Target, D,D-heptose 1,7-bisphosphate phosphatase: MANKAIFFDRDGTLNEDVDYLYEPEKFIWVEGAVAAIRWANAHGYIVVVVTNQSGIARGYYDEAAVLRLHDWMNAQLTKHGAHIDAFYYCPHHPEAEIPAYRKPCDCRKPAPGMILRAIREHDIDPAASYLFGDGARDIEAAESAGVRGVRYTGGSLLDCVQAAVESPRYNEWI
Starting binder, a 63-residue minibinder: QSGTYFILIFKANLDEDGVGRYPYKPVPEDQLSEEEKKEYEKQYEEAVKLLEEKSKKKKKKKQ

Predicted complex (target, then binder):
């Protein structure tokens, strides 16, 4: 059986958006983000982060800094009985300061490449899955991959997730 | 105590020139020996080192 997943954007959805965030001491979880991840873990969802990280392309930090932050995020989550199953990031930008990252790619949102790769690598059923993100590019990327996109606009992320997944409207399709 | 899991990095995207990825697997902490935990921590540090080397290589190609 294929797996069901909840995809999250990182900046502006799981954490407060502070441009070019790579330092754990500046990381602030959005209200209900840890609880949303734990809820997803408990309800049989694979939890996947998909994030544009153009700071790499601009030379503000490197891919190792992104791994360190993501590992730190999982270390914090395990203290609360939660975890993220995979992180996907795009290091590219068409106007990259570093030429090796200034190339066309299918992964920078709104392109669906990170989501499609996760679907393939984790045997995910996109029709059973959701993406939560705070921007139009997140929704467009999700829908291009056949995943239901849900816009997060503030407040408790757990409430947003529960409303989208457990709503009577969605239950009518079973 | 709800976080009694050790998170393993199964595979990092150390040689991919596209999207980066880091799959993780939660393992109950009591199912790993201290020797196994140290081995996985070493693998994490090796992944960081390789990504740092990848970044230096990509910056050199700028020139």
């Amino acid at each position: 059986m294929a797996n069901k997943a909840i995809f999250f954007d990182r900046d502006g959805t799981l954490n407060e958006d502070v441009d070019y965030l790579y330092e754990p001491e500046k990381f602030i979880w959005v209200e209900g983000a840890v609880a949303a991840i734990r809820w997803a873990n408990a309800h049989g969802y694979i939890v996947v982060v998909v994030t544009n990280q153009s700071g790499i392309a601009r030379g503000y930090y490197d891919e190792a800094a992104v791994l360190r932050l993501h590992d730190w995020m999982n270390a914090q989550l395990t203290k609360h009985g939660a975890h993220i199953d995979a992180f996907y990031y795009c290091p590219h930008h068409p106007e990259a300061e570093i030429p090796a990252y200034r190339k066309p790619c299918d992964c920078r949102k709104p392109a669906p490449g990170m989501i499609l790769r996760a679907i393939r690598e984790h045997d995910i059923d996109p029709a059973a899955s959701y993406l939560f993100g705070d921007g139009a590019r997140d929704i467009e990327a999700a829908e291009s991959a056949g995943v239901r996109g849900v816009r997060y606009t503030g407040g408790s992320l757990l409430d947003c997730v529960q409303a989208a997944v457990e709503s009577p409207r969605y239950n009518e399709w079973i | 105590q709800s976080g009694t899991y050790f998170i393993l990095i199964f595979k990092a995207n150390l040689d991919e020139d596209g999207v980066g990825r880091y799959p993780y697997k939660p393992v109950p902490e009591d199912q790993l020996s201290e020797e196994e935990k140290k081995e996985y921590e070493k693998q994490y540090e090796e992944a960081v080192k390789l990504l740092e080397e990848k970044s230096k290589k990509k910056k050199k190609k700028k020139q």

The target is a bacterial enzyme that helps make the heptose sugars of lipopolysaccharide. The site had three main parts: a helix containing Glu63, Leu67, Arg68 and Asp71; a strand running from Ala86 to Tyr89; and a second helix with Arg117 and Glu121. The loops added His83, Asp85 and the stretch from Ile98 to Tyr101.

The starting binder met this site in two ways. Its second strand paired with the target strand through backbone hydrogen bonds at Gly20, Tyr22 and Tyr24. Its long helix, from about Tyr44 to Lys62, lay against the Leu67 helix and the loop near Ala100. Each step below tested several mutations together on the best design so far, called the parent. Structures and outcomes alike were computed, not measured, and real binding may differ.

### Step 1: positions 16, 19 and 22

The mutations were tyrosine in place of Glu16, methionine in place of Val19 and leucine in place of Tyr22. The binder's Glu16 had no steady contact. Val19 sat against target Tyr88, Cys107, Met114 and Arg117, while Tyr22 packed on target Leu67 and Tyr89 and hydrogen-bonded to Tyr89.

Assessed with all three mutations, the binder was predicted to underperform the parent, which was kept. The model settled on no dependable arrangement, so there were no new contacts to read. One possible reason is that leucine cannot replace the polar hydroxyl of Tyr22.

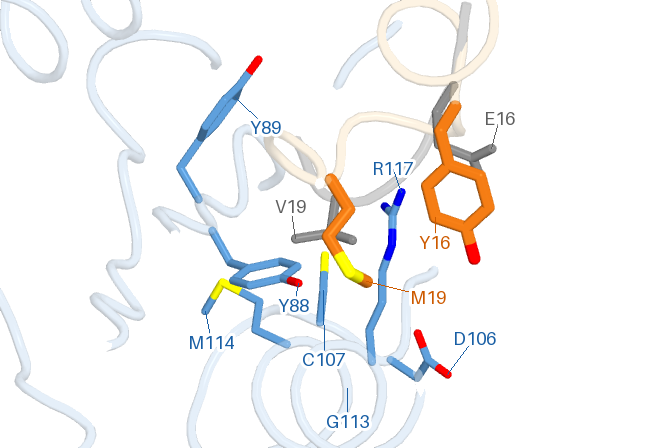
The binder's old side chains (gray) and new ones (orange) for methionine in place of Val19 and tyrosine in place of Glu16, near target Tyr88, Cys107, Met114 and Arg117 (blue). Each close-up shows one of several predicted models, with close polar atoms joined by dashes; the discussion ignores those that don't recur across predictions.

### Step 2: positions 13, 44 and 58

Here tyrosine replaced Asn13, asparagine replaced Tyr44 and glutamate replaced Lys58. In the parent, Asn13 had no steady contact, Tyr44 packed on target Leu67 and Asp71, and Lys58 lay against target Ala100 and Tyr101.

With these mutations, the association of the binder with the target was predicted to deteriorate, and the parent stayed. Again the model gave no reliable pose. Asparagine is smaller and more polar than tyrosine, so it probably covered Leu67 less well, but the three effects cannot be separated.

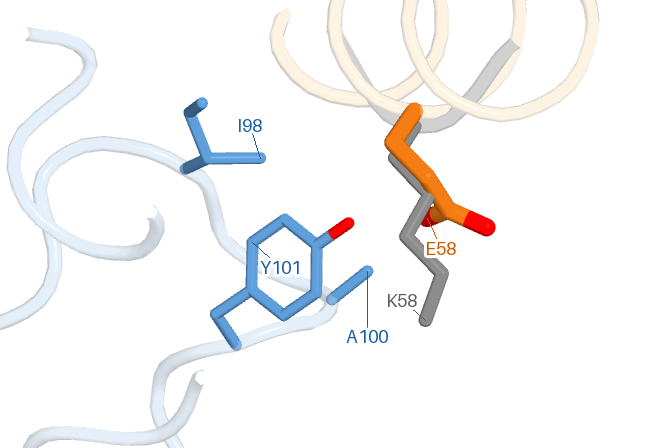
Glutamate in place of the binder's Lys58, near target Ile98, Ala100 and Tyr101.

### Step 3: positions 4, 21 and 23

This step combined isoleucine in place of Thr4, valine in place of Arg21 and threonine in place of Pro23. Thr4 only grazed target Thr78, and Pro23 made slight contact with target Asp85, Ala86 and His122. Arg21 was busier: it packed on target Tyr88 and Glu121 and formed a salt bridge with Glu121, but it also sat close to Arg117, which carries the same charge.

For this binder, the three mutations together were predicted to help binding by a wide margin, and the result became the new parent. Val21 packed on target Tyr88 and Arg117, and the binder's Leu8 and Phe10 gained contacts with target Asn74, His83 and Leu67. Removing the like charge beside Arg117 may have contributed, though the step does not isolate it.

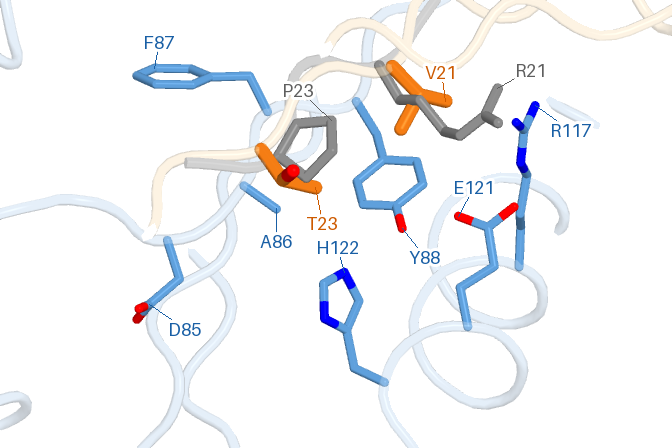
Valine in place of the binder's Arg21 and threonine in place of Pro23, near target Tyr88, Arg117, Glu121 and His122.

### Step 4: positions 15, 22 and 61

Glutamine replaced Asp15, arginine replaced Tyr22 and isoleucine replaced Lys61. In the parent, Asp15 held a salt bridge with target Arg117. Tyr22 packed on target Leu67, His70, Phe87 and Tyr89 and hydrogen-bonded to His70, while Lys61 merely grazed Pro99.

In the log, these mutations against the parent read as predicted far worse, so the parent was kept. Arg22 gained a salt bridge with target Asp71 and kept its backbone pairing, but of the packing only Leu67 remained. Gln15 lost the bridge to Arg117. A likely reason is that one new charge pair did not repay the lost aromatic packing.

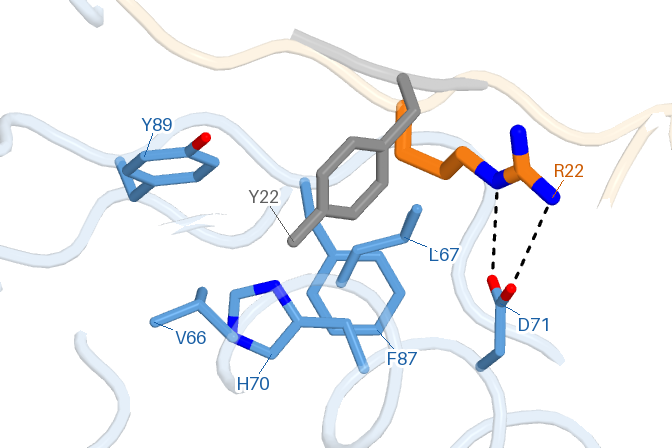
Arginine in place of the binder's Tyr22, near target Leu67, His70, Asp71, Phe87 and Tyr89.

### Step 5: positions 13, 23 and 50

The mutations were valine in place of Asn13, glutamate in place of Thr23 and glutamate in place of Leu50. Asn13 had light contact with target Arg117 and Glu121, Thr23 had the same with Asp85, Ala86 and His122, and Leu50 had no steady contact.

Assuming the binder acquired these mutations, its complex with the target was expected to be less stable, and the parent remained. Glu23 gained a hydrogen bond to target His122 but came close to Glu121, a like charge that may have counted against it. The binder's Leu8 and Phe10 also lost their contacts with target Asn74, His83 and Leu67.

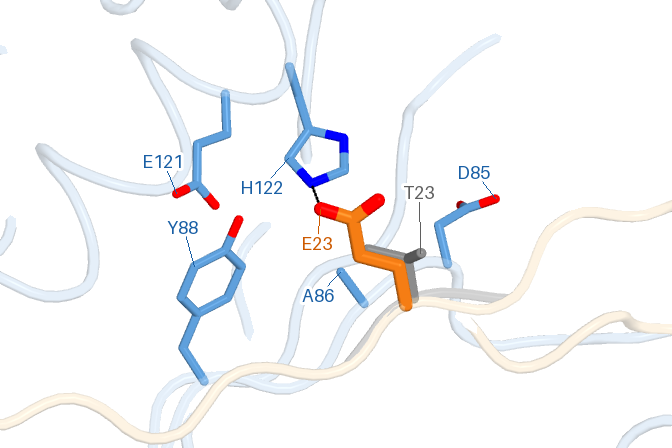
Glutamate in place of the binder's Thr23, near target Asp85, Ala86, Glu121 and His122.

### Step 6: positions 47, 52 and 59

Valine replaced Ala47, tryptophan replaced Glu52 and isoleucine replaced Lys59, all on the binder's helix. Ala47 lightly touched target Leu67, Glu52 packed on Ala64 and bridged to Arg68, and Lys59 lay against Ile98.

Curator note: with these mutations in place, the binder plausibly bound the target worse, as predicted, and the parent was retained. Val47 did pack on Leu67, but Trp52 kept only slight contact with Asp62 and Ala64, and Ile59 had no steady contact. Uncharged tryptophan could not keep the salt bridge with Arg68, which may explain part of the loss.

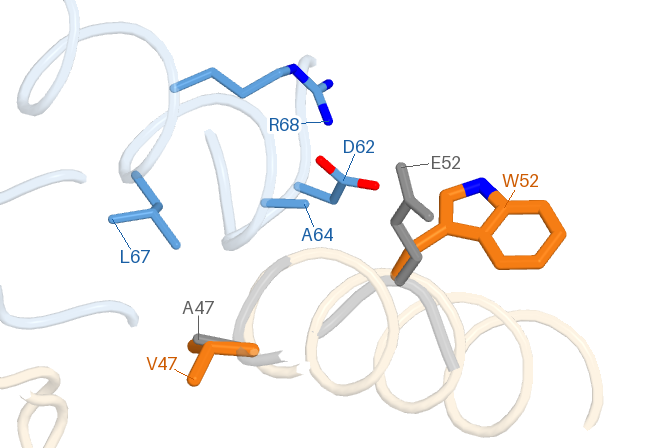
Tryptophan in place of the binder's Glu52 and valine in place of Ala47, near target Asp62, Ala64, Leu67 and Arg68.

### Step 7: positions 15, 54 and 62

This step put glutamate in place of Asp15, arginine in place of Lys54 and serine in place of Lys62. Asp15 bridged to target Arg117, Lys54 packed on and bridged to Glu63, and Lys62 had no steady contact.

Assessed with these mutations, the binder was predicted to outperform the parent and took its place. Glu15 kept the bridge to Arg117, and Ser62 packed on target Pro99. Arg54 had no steady contact, but the binder's Lys58 took over the salt bridge with Glu63. The charge pairing at both target residues was therefore preserved, and no single mutation can be credited.

### Step 8: positions 10, 18 and 51

Isoleucine replaced Phe10, alanine replaced Gly18 and arginine replaced Leu51. Phe10 packed on target Leu67, Gly18 made slight contact with Pro91 and His92, and Leu51 packed on Glu63, Ala64 and Leu67.

With these mutations, the association was predicted to deteriorate sharply, so the parent was kept. Ile10 had no steady contact, and the binder's Leu8 lost its packing on Asn74 and His83. Arg51 still reached all three of Leu51's partners, so the contact list does not fully explain the size of the drop. Placing a charge against greasy Leu67 may have been costly.

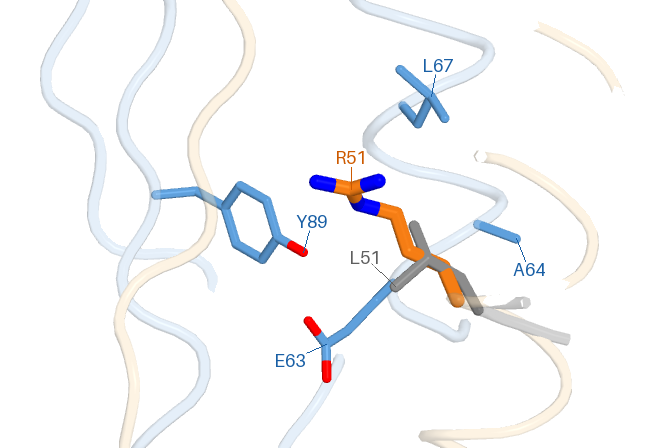
Arginine in place of the binder's Leu51, near target Glu63, Ala64 and Leu67.

### Step 9: positions 17, 21 and 44

The mutations were serine in place of Asp17, leucine in place of Val21 and arginine in place of Tyr44. Asp17 made a backbone hydrogen bond to target His92, Val21 packed on Tyr88 and Arg117, and Tyr44 packed on Leu67 and Asp71.

For this binder, the combination was predicted to hinder binding strongly, and the parent stood. Ser17 lost the hydrogen bond, and Leu21 kept Tyr88 but not Arg117. Arg44 formed a salt bridge with Asp71 yet no longer packed on Leu67, so the new charge pair probably came at the price of apolar cover.

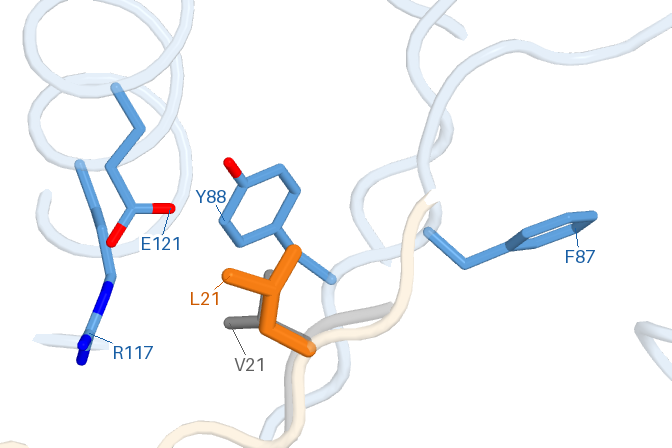
Leucine in place of the binder's Val21, near target Phe87, Tyr88, Arg117 and Glu121.

### Step 10: positions 8, 19 and 52

Phenylalanine replaced Leu8, isoleucine replaced Val19 and arginine replaced Glu52. Leu8 packed on target Asn74 and His83. Val19 packed on Tyr88, Cys107 and Met114, and Glu52 packed on Ala64 and bridged to Arg68.

Logged against the parent, these mutations were predicted worse, and the parent was unchanged. Phe8 moved onto Leu67, where the binder's Phe10 lost its place. Ile19 gained Arg117 but lost Tyr88. Arg52 sat near Arg68, replacing an attraction with a like-charge clash, which is the plainest likely reason.

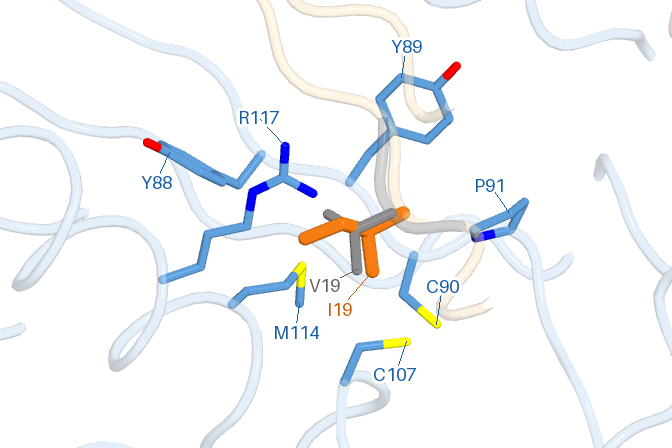
Isoleucine in place of the binder's Val19, near target Tyr88, Cys107, Met114 and Arg117.

### Step 11: positions 15, 22 and 44

Glycine replaced Glu15, arginine replaced Tyr22 and histidine replaced Tyr44. Glu15 bridged to target Arg117. Tyr22 packed on Leu67, His70, Phe87 and Tyr89 and hydrogen-bonded to His70, and Tyr44 packed on Leu67 and Asp71.

Assuming these mutations, the complex was expected to be far less stable, and the parent stayed. Arg22 again traded most of its packing for a salt bridge with Asp71. His44 made a hydrogen bond to Asp71 but lost Leu67, and Gly15, with no side chain to carry a charge, lost the bridge to Arg117. Losing aromatic surface at two positions probably hurt.

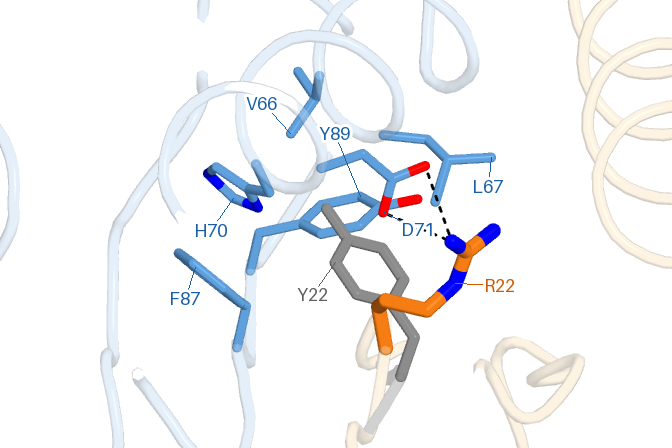
Arginine in place of the binder's Tyr22 in the later parent, near target Leu67, His70, Asp71, Phe87 and Tyr89.

### Step 12: positions 8, 15 and 22

This step used arginine in place of Leu8, lysine in place of Glu15 and aspartate in place of Tyr22. The old residues packed on target Asn74 and His83 (Leu8), bridged to Arg117 (Glu15), and covered Leu67, His70, Phe87 and Tyr89 (Tyr22).

Curator note: with these in place, the binder plausibly bound the target much worse, by prediction, and the parent was kept. Arg8 formed a salt bridge with Asp71. Asp22 kept its backbone pairing but packed only on Leu67, and Lys15 had no steady contact. Lysine carries the same charge as Arg117, so it could not restore that bridge.

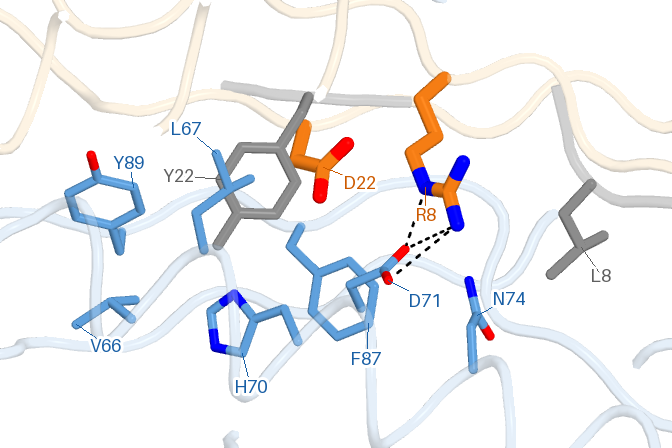
Aspartate in place of the binder's Tyr22 and arginine in place of Leu8, near target Leu67, His70, Asp71 and Phe87.

### Step 13: positions 8, 13 and 24

Lysine replaced Leu8, glutamate replaced Asn13 and lysine replaced Tyr24. Leu8 packed on target Asn74 and His83, and Asn13 lightly touched Arg117 and Glu121. Tyr24 packed on Asp71 and Phe87, hydrogen-bonded to Asp71 and paired with Asp85 through its backbone.

Assessed together, the mutations were predicted to make the binder fall far below the parent, which remained. Glu13 and Lys24 each gained a salt bridge, with Arg117 and Asp71 respectively. But Lys24 lost Phe87 and the backbone pairing, and Lys8 had no steady contact. The new charges probably did not make up for the lost packing.

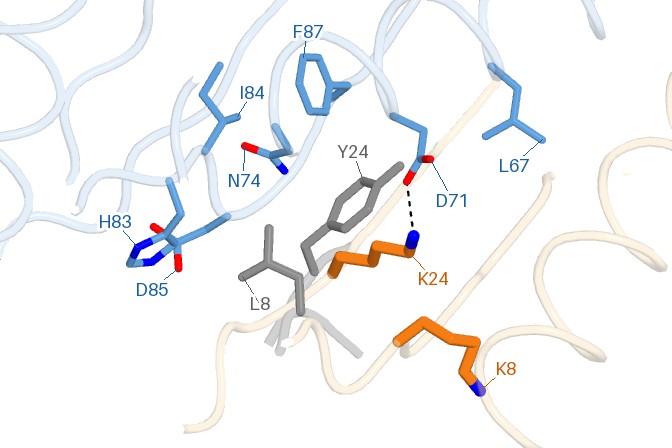
Lysine in place of the binder's Tyr24 and in place of Leu8, near target Asp71, Asn74, His83, Asp85 and Phe87.

### Step 14: positions 10, 21 and 62

The mutations were lysine in place of Phe10, arginine in place of Val21 and lysine in place of Ser62. Phe10 packed on target Leu67, Val21 on Tyr88 and Arg117, and Ser62 on Pro99.

With these mutations, the association was predicted to deteriorate greatly, so the parent was kept. Arg21 bridged to Glu121 and again sat near like-charged Arg117, as in the starting design. Lys10 lost Leu67, and Lys62 kept Pro99. The like charge and the lost aromatic cover are both plausible causes.

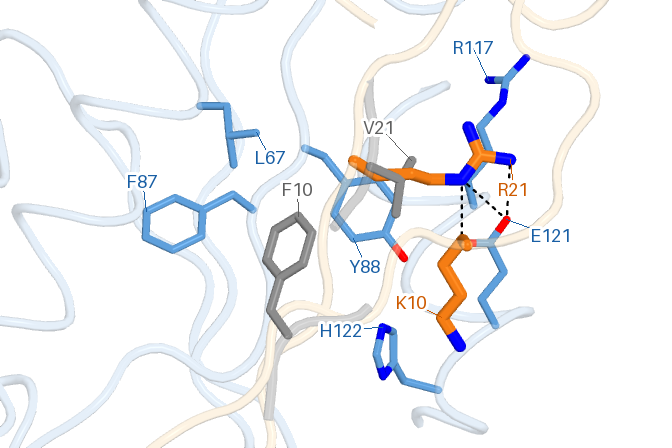
Arginine in place of the binder's Val21 and lysine in place of Phe10, near target Leu67, Tyr88, Arg117 and Glu121.

### Step 15: positions 19, 24 and 44

Isoleucine replaced Val19, arginine replaced Tyr24 and leucine replaced Tyr44. Val19 packed on target Tyr88, Cys107 and Met114. Tyr24 covered Asp71 and Phe87 and hydrogen-bonded to Asp71, while Tyr44 packed on Leu67 and Asp71.

For this binder, the set was predicted to hinder binding severely, and the parent did not change. Leu44 kept both of its partners, and Ile19 exchanged Tyr88 for Arg117. Arg24 kept the backbone pairing and bridged to Asp71, but it lost Phe87, a greasy neighbor that a charged side chain probably suits less well.

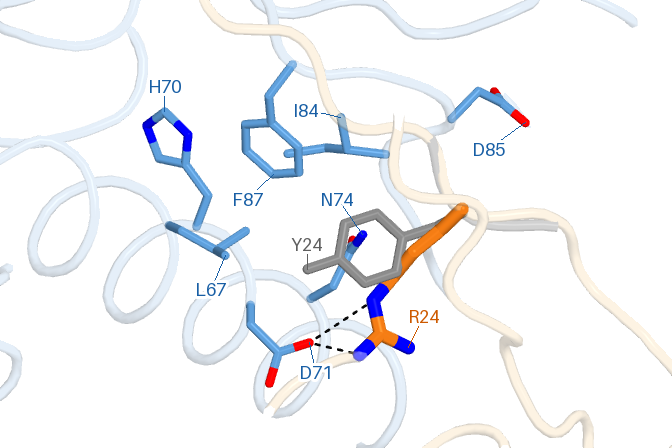
Arginine in place of the binder's Tyr24, near target Asp71, Asp85 and Phe87.

### Step 16: positions 24, 44 and 58

Phenylalanine replaced Tyr24, glutamate replaced Tyr44 and tyrosine replaced Lys58. Tyr24 and Tyr44 had the contacts just described, and Lys58 bridged to target Glu63 while packing on Ala100 and Tyr101.

The log entry against the parent was predicted far worse, and the parent stayed. Phe24 kept Phe87 and the backbone pairing but lost Asp71, since it has no hydroxyl. Glu44 sat near like-charged Asp71, and Tyr58 kept its packing but not its bridge. Any of these losses could have contributed.

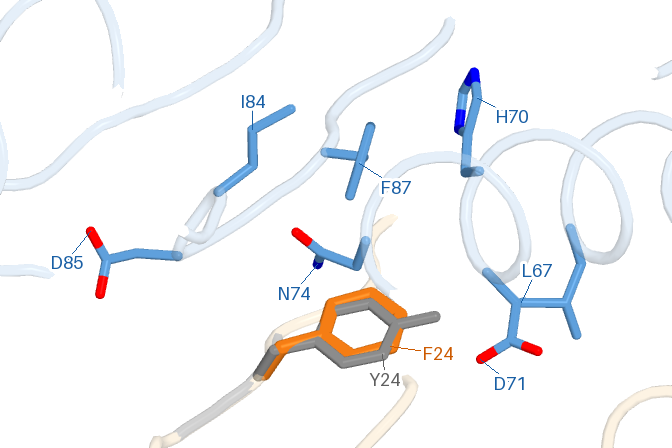
Phenylalanine in place of the binder's Tyr24, near target Asp71, Asp85 and Phe87.

### Step 17: positions 20, 21 and 52

Valine replaced Gly20, glutamine replaced Val21 and aspartate replaced Glu52. Gly20 paired with target Tyr89 through the backbone, Val21 packed on Tyr88 and Arg117, and Glu52 packed on Ala64 and bridged to Arg68.

Assuming these mutations, the complex was expected to be much less stable, and the parent was retained. Val20 packed on Tyr89 but lost the backbone hydrogen bond. Gln21 lost Arg117. Asp52, one carbon shorter than glutamate, lost Arg68 and sat near like-charged Asp62. The added bulk at position 20 may have disturbed the strand pairing.

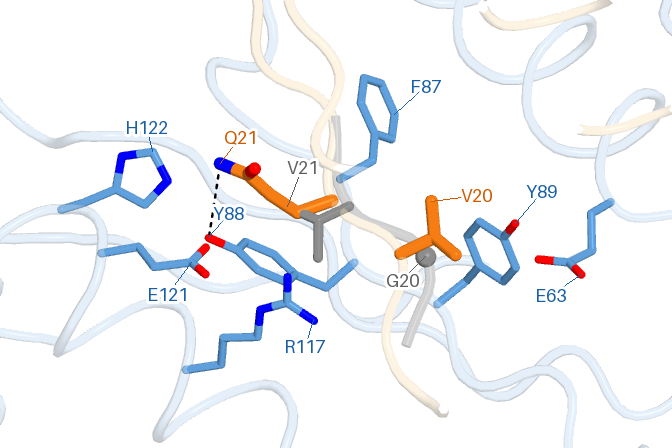
Glutamine in place of the binder's Val21 and valine in place of Gly20, near target Tyr88, Tyr89 and Arg117.

### Step 18: positions 10, 20 and 24

The mutations were isoleucine in place of Phe10, alanine in place of Gly20 and valine in place of Tyr24. Phe10 packed on target Leu67, Gly20 paired with Tyr89, and Tyr24 engaged Asp71, Asp85 and Phe87.

Curator note: with the three in place, the binder plausibly bound the target far worse, as computed, and the parent was kept. Ile10 held on to Leu67. Ala20 packed on Tyr89 without the backbone hydrogen bond, and Val24 kept Phe87 and its pairing but lost Asp71. Valine is small and apolar, so it could not replace tyrosine's polar contact.

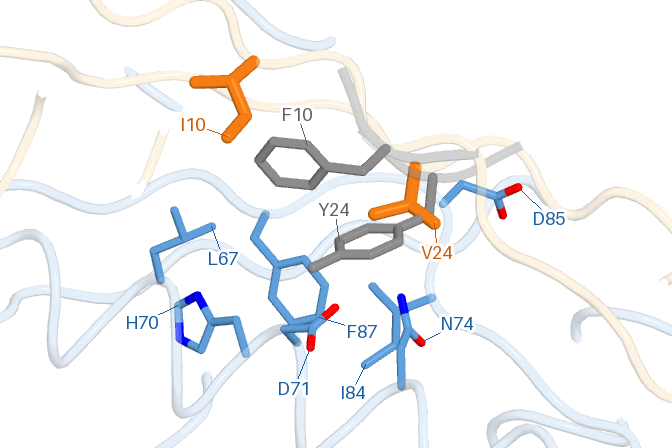
Valine in place of the binder's Tyr24 and isoleucine in place of Phe10, near target Leu67, Asp71, Asp85 and Phe87.

### Step 19: positions 21, 24 and 48

Phenylalanine replaced Val21, methionine replaced Tyr24 and tyrosine replaced Val48. Val21 packed on target Tyr88 and Arg117, Tyr24 engaged Asp71, Asp85 and Phe87, and Val48 packed on Leu67.

Assessed with these mutations, the binder was predicted to underperform the parent by a wide margin, and the parent stood. All three new residues kept or widened their packing, though Met24 lost the hydrogen bond to Asp71. Nearby, the binder's Val19 lost Tyr88 and Tyr44 lost Leu67. Larger side chains may have pushed these neighbors aside, but the contacts explain the result only in part.

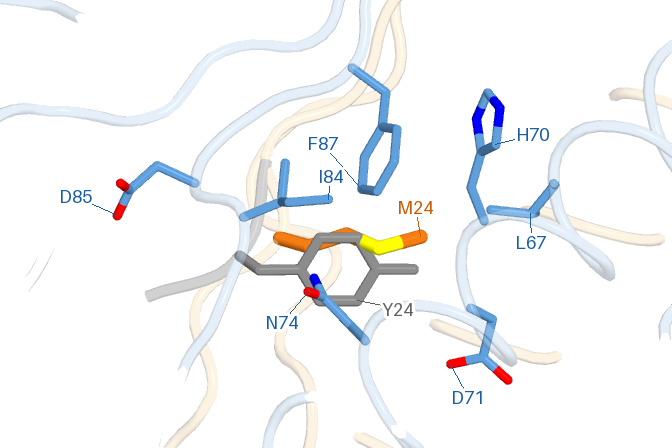
Methionine in place of the binder's Tyr24, near target His70, Asp71, Asn74, Asp85 and Phe87.

### The overall best and what the site wants

The best design was the parent set in step 7, carrying the mutations of steps 3 and 7. It was predicted to bind far better than the starting binder.

Final binder: QSGIYFILIFKANLEEDGVGVYTYKPVPEDQLSEEEKKEYEKQYEEAVKLLEERSKKKKKKSQ

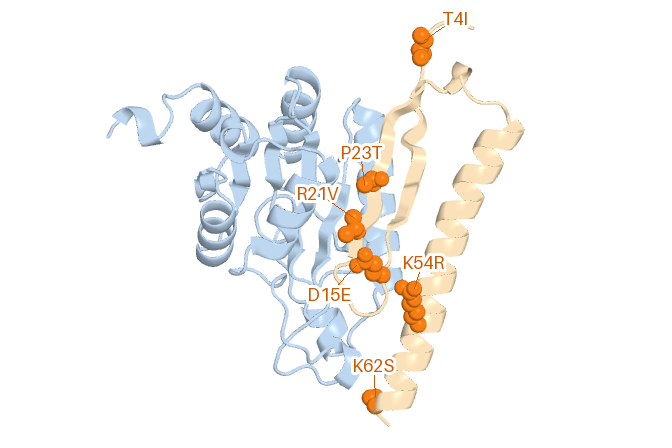
The whole final complex, with the target in pale blue, the binder in pale orange and the side chains that differ from the start as orange spheres.

Because mutations always came in groups, these lessons are tendencies in the predictions, not proofs.

The predictions favor tyrosine at binder positions 22, 24 and 44. There it combines an aromatic face for target Leu67 or Phe87 with a polar group near His70 or Asp71. Every substitute at these positions belonged to a losing set, including arginines that gained a salt bridge with Asp71. Charge alone did not seem to be enough.

Position 21 faces target Tyr88 and Arg117, and a small apolar valine is favored. Arginine brought a like charge, and leucine, glutamine and phenylalanine also appeared only in losing sets. At position 20, glycine is favored, since both larger residues lost the backbone bond to Tyr89.

Position 15 wants an acid for Arg117, with glutamate in the best design. Position 52 wants glutamate for Arg68, and Lys58 suits Glu63 beside Ala100 and Tyr101. Leucine at 8 and 51, phenylalanine at 10 and valine at 19 supply apolar cover, and no replacement there was part of a winning set.

What to avoid, on this evidence, is a positive charge beside Arg68 or Arg117, an acid beside Asp62, Asp71 or Glu121, and any trade of packing on Leu67 and Phe87 for a lone salt bridge.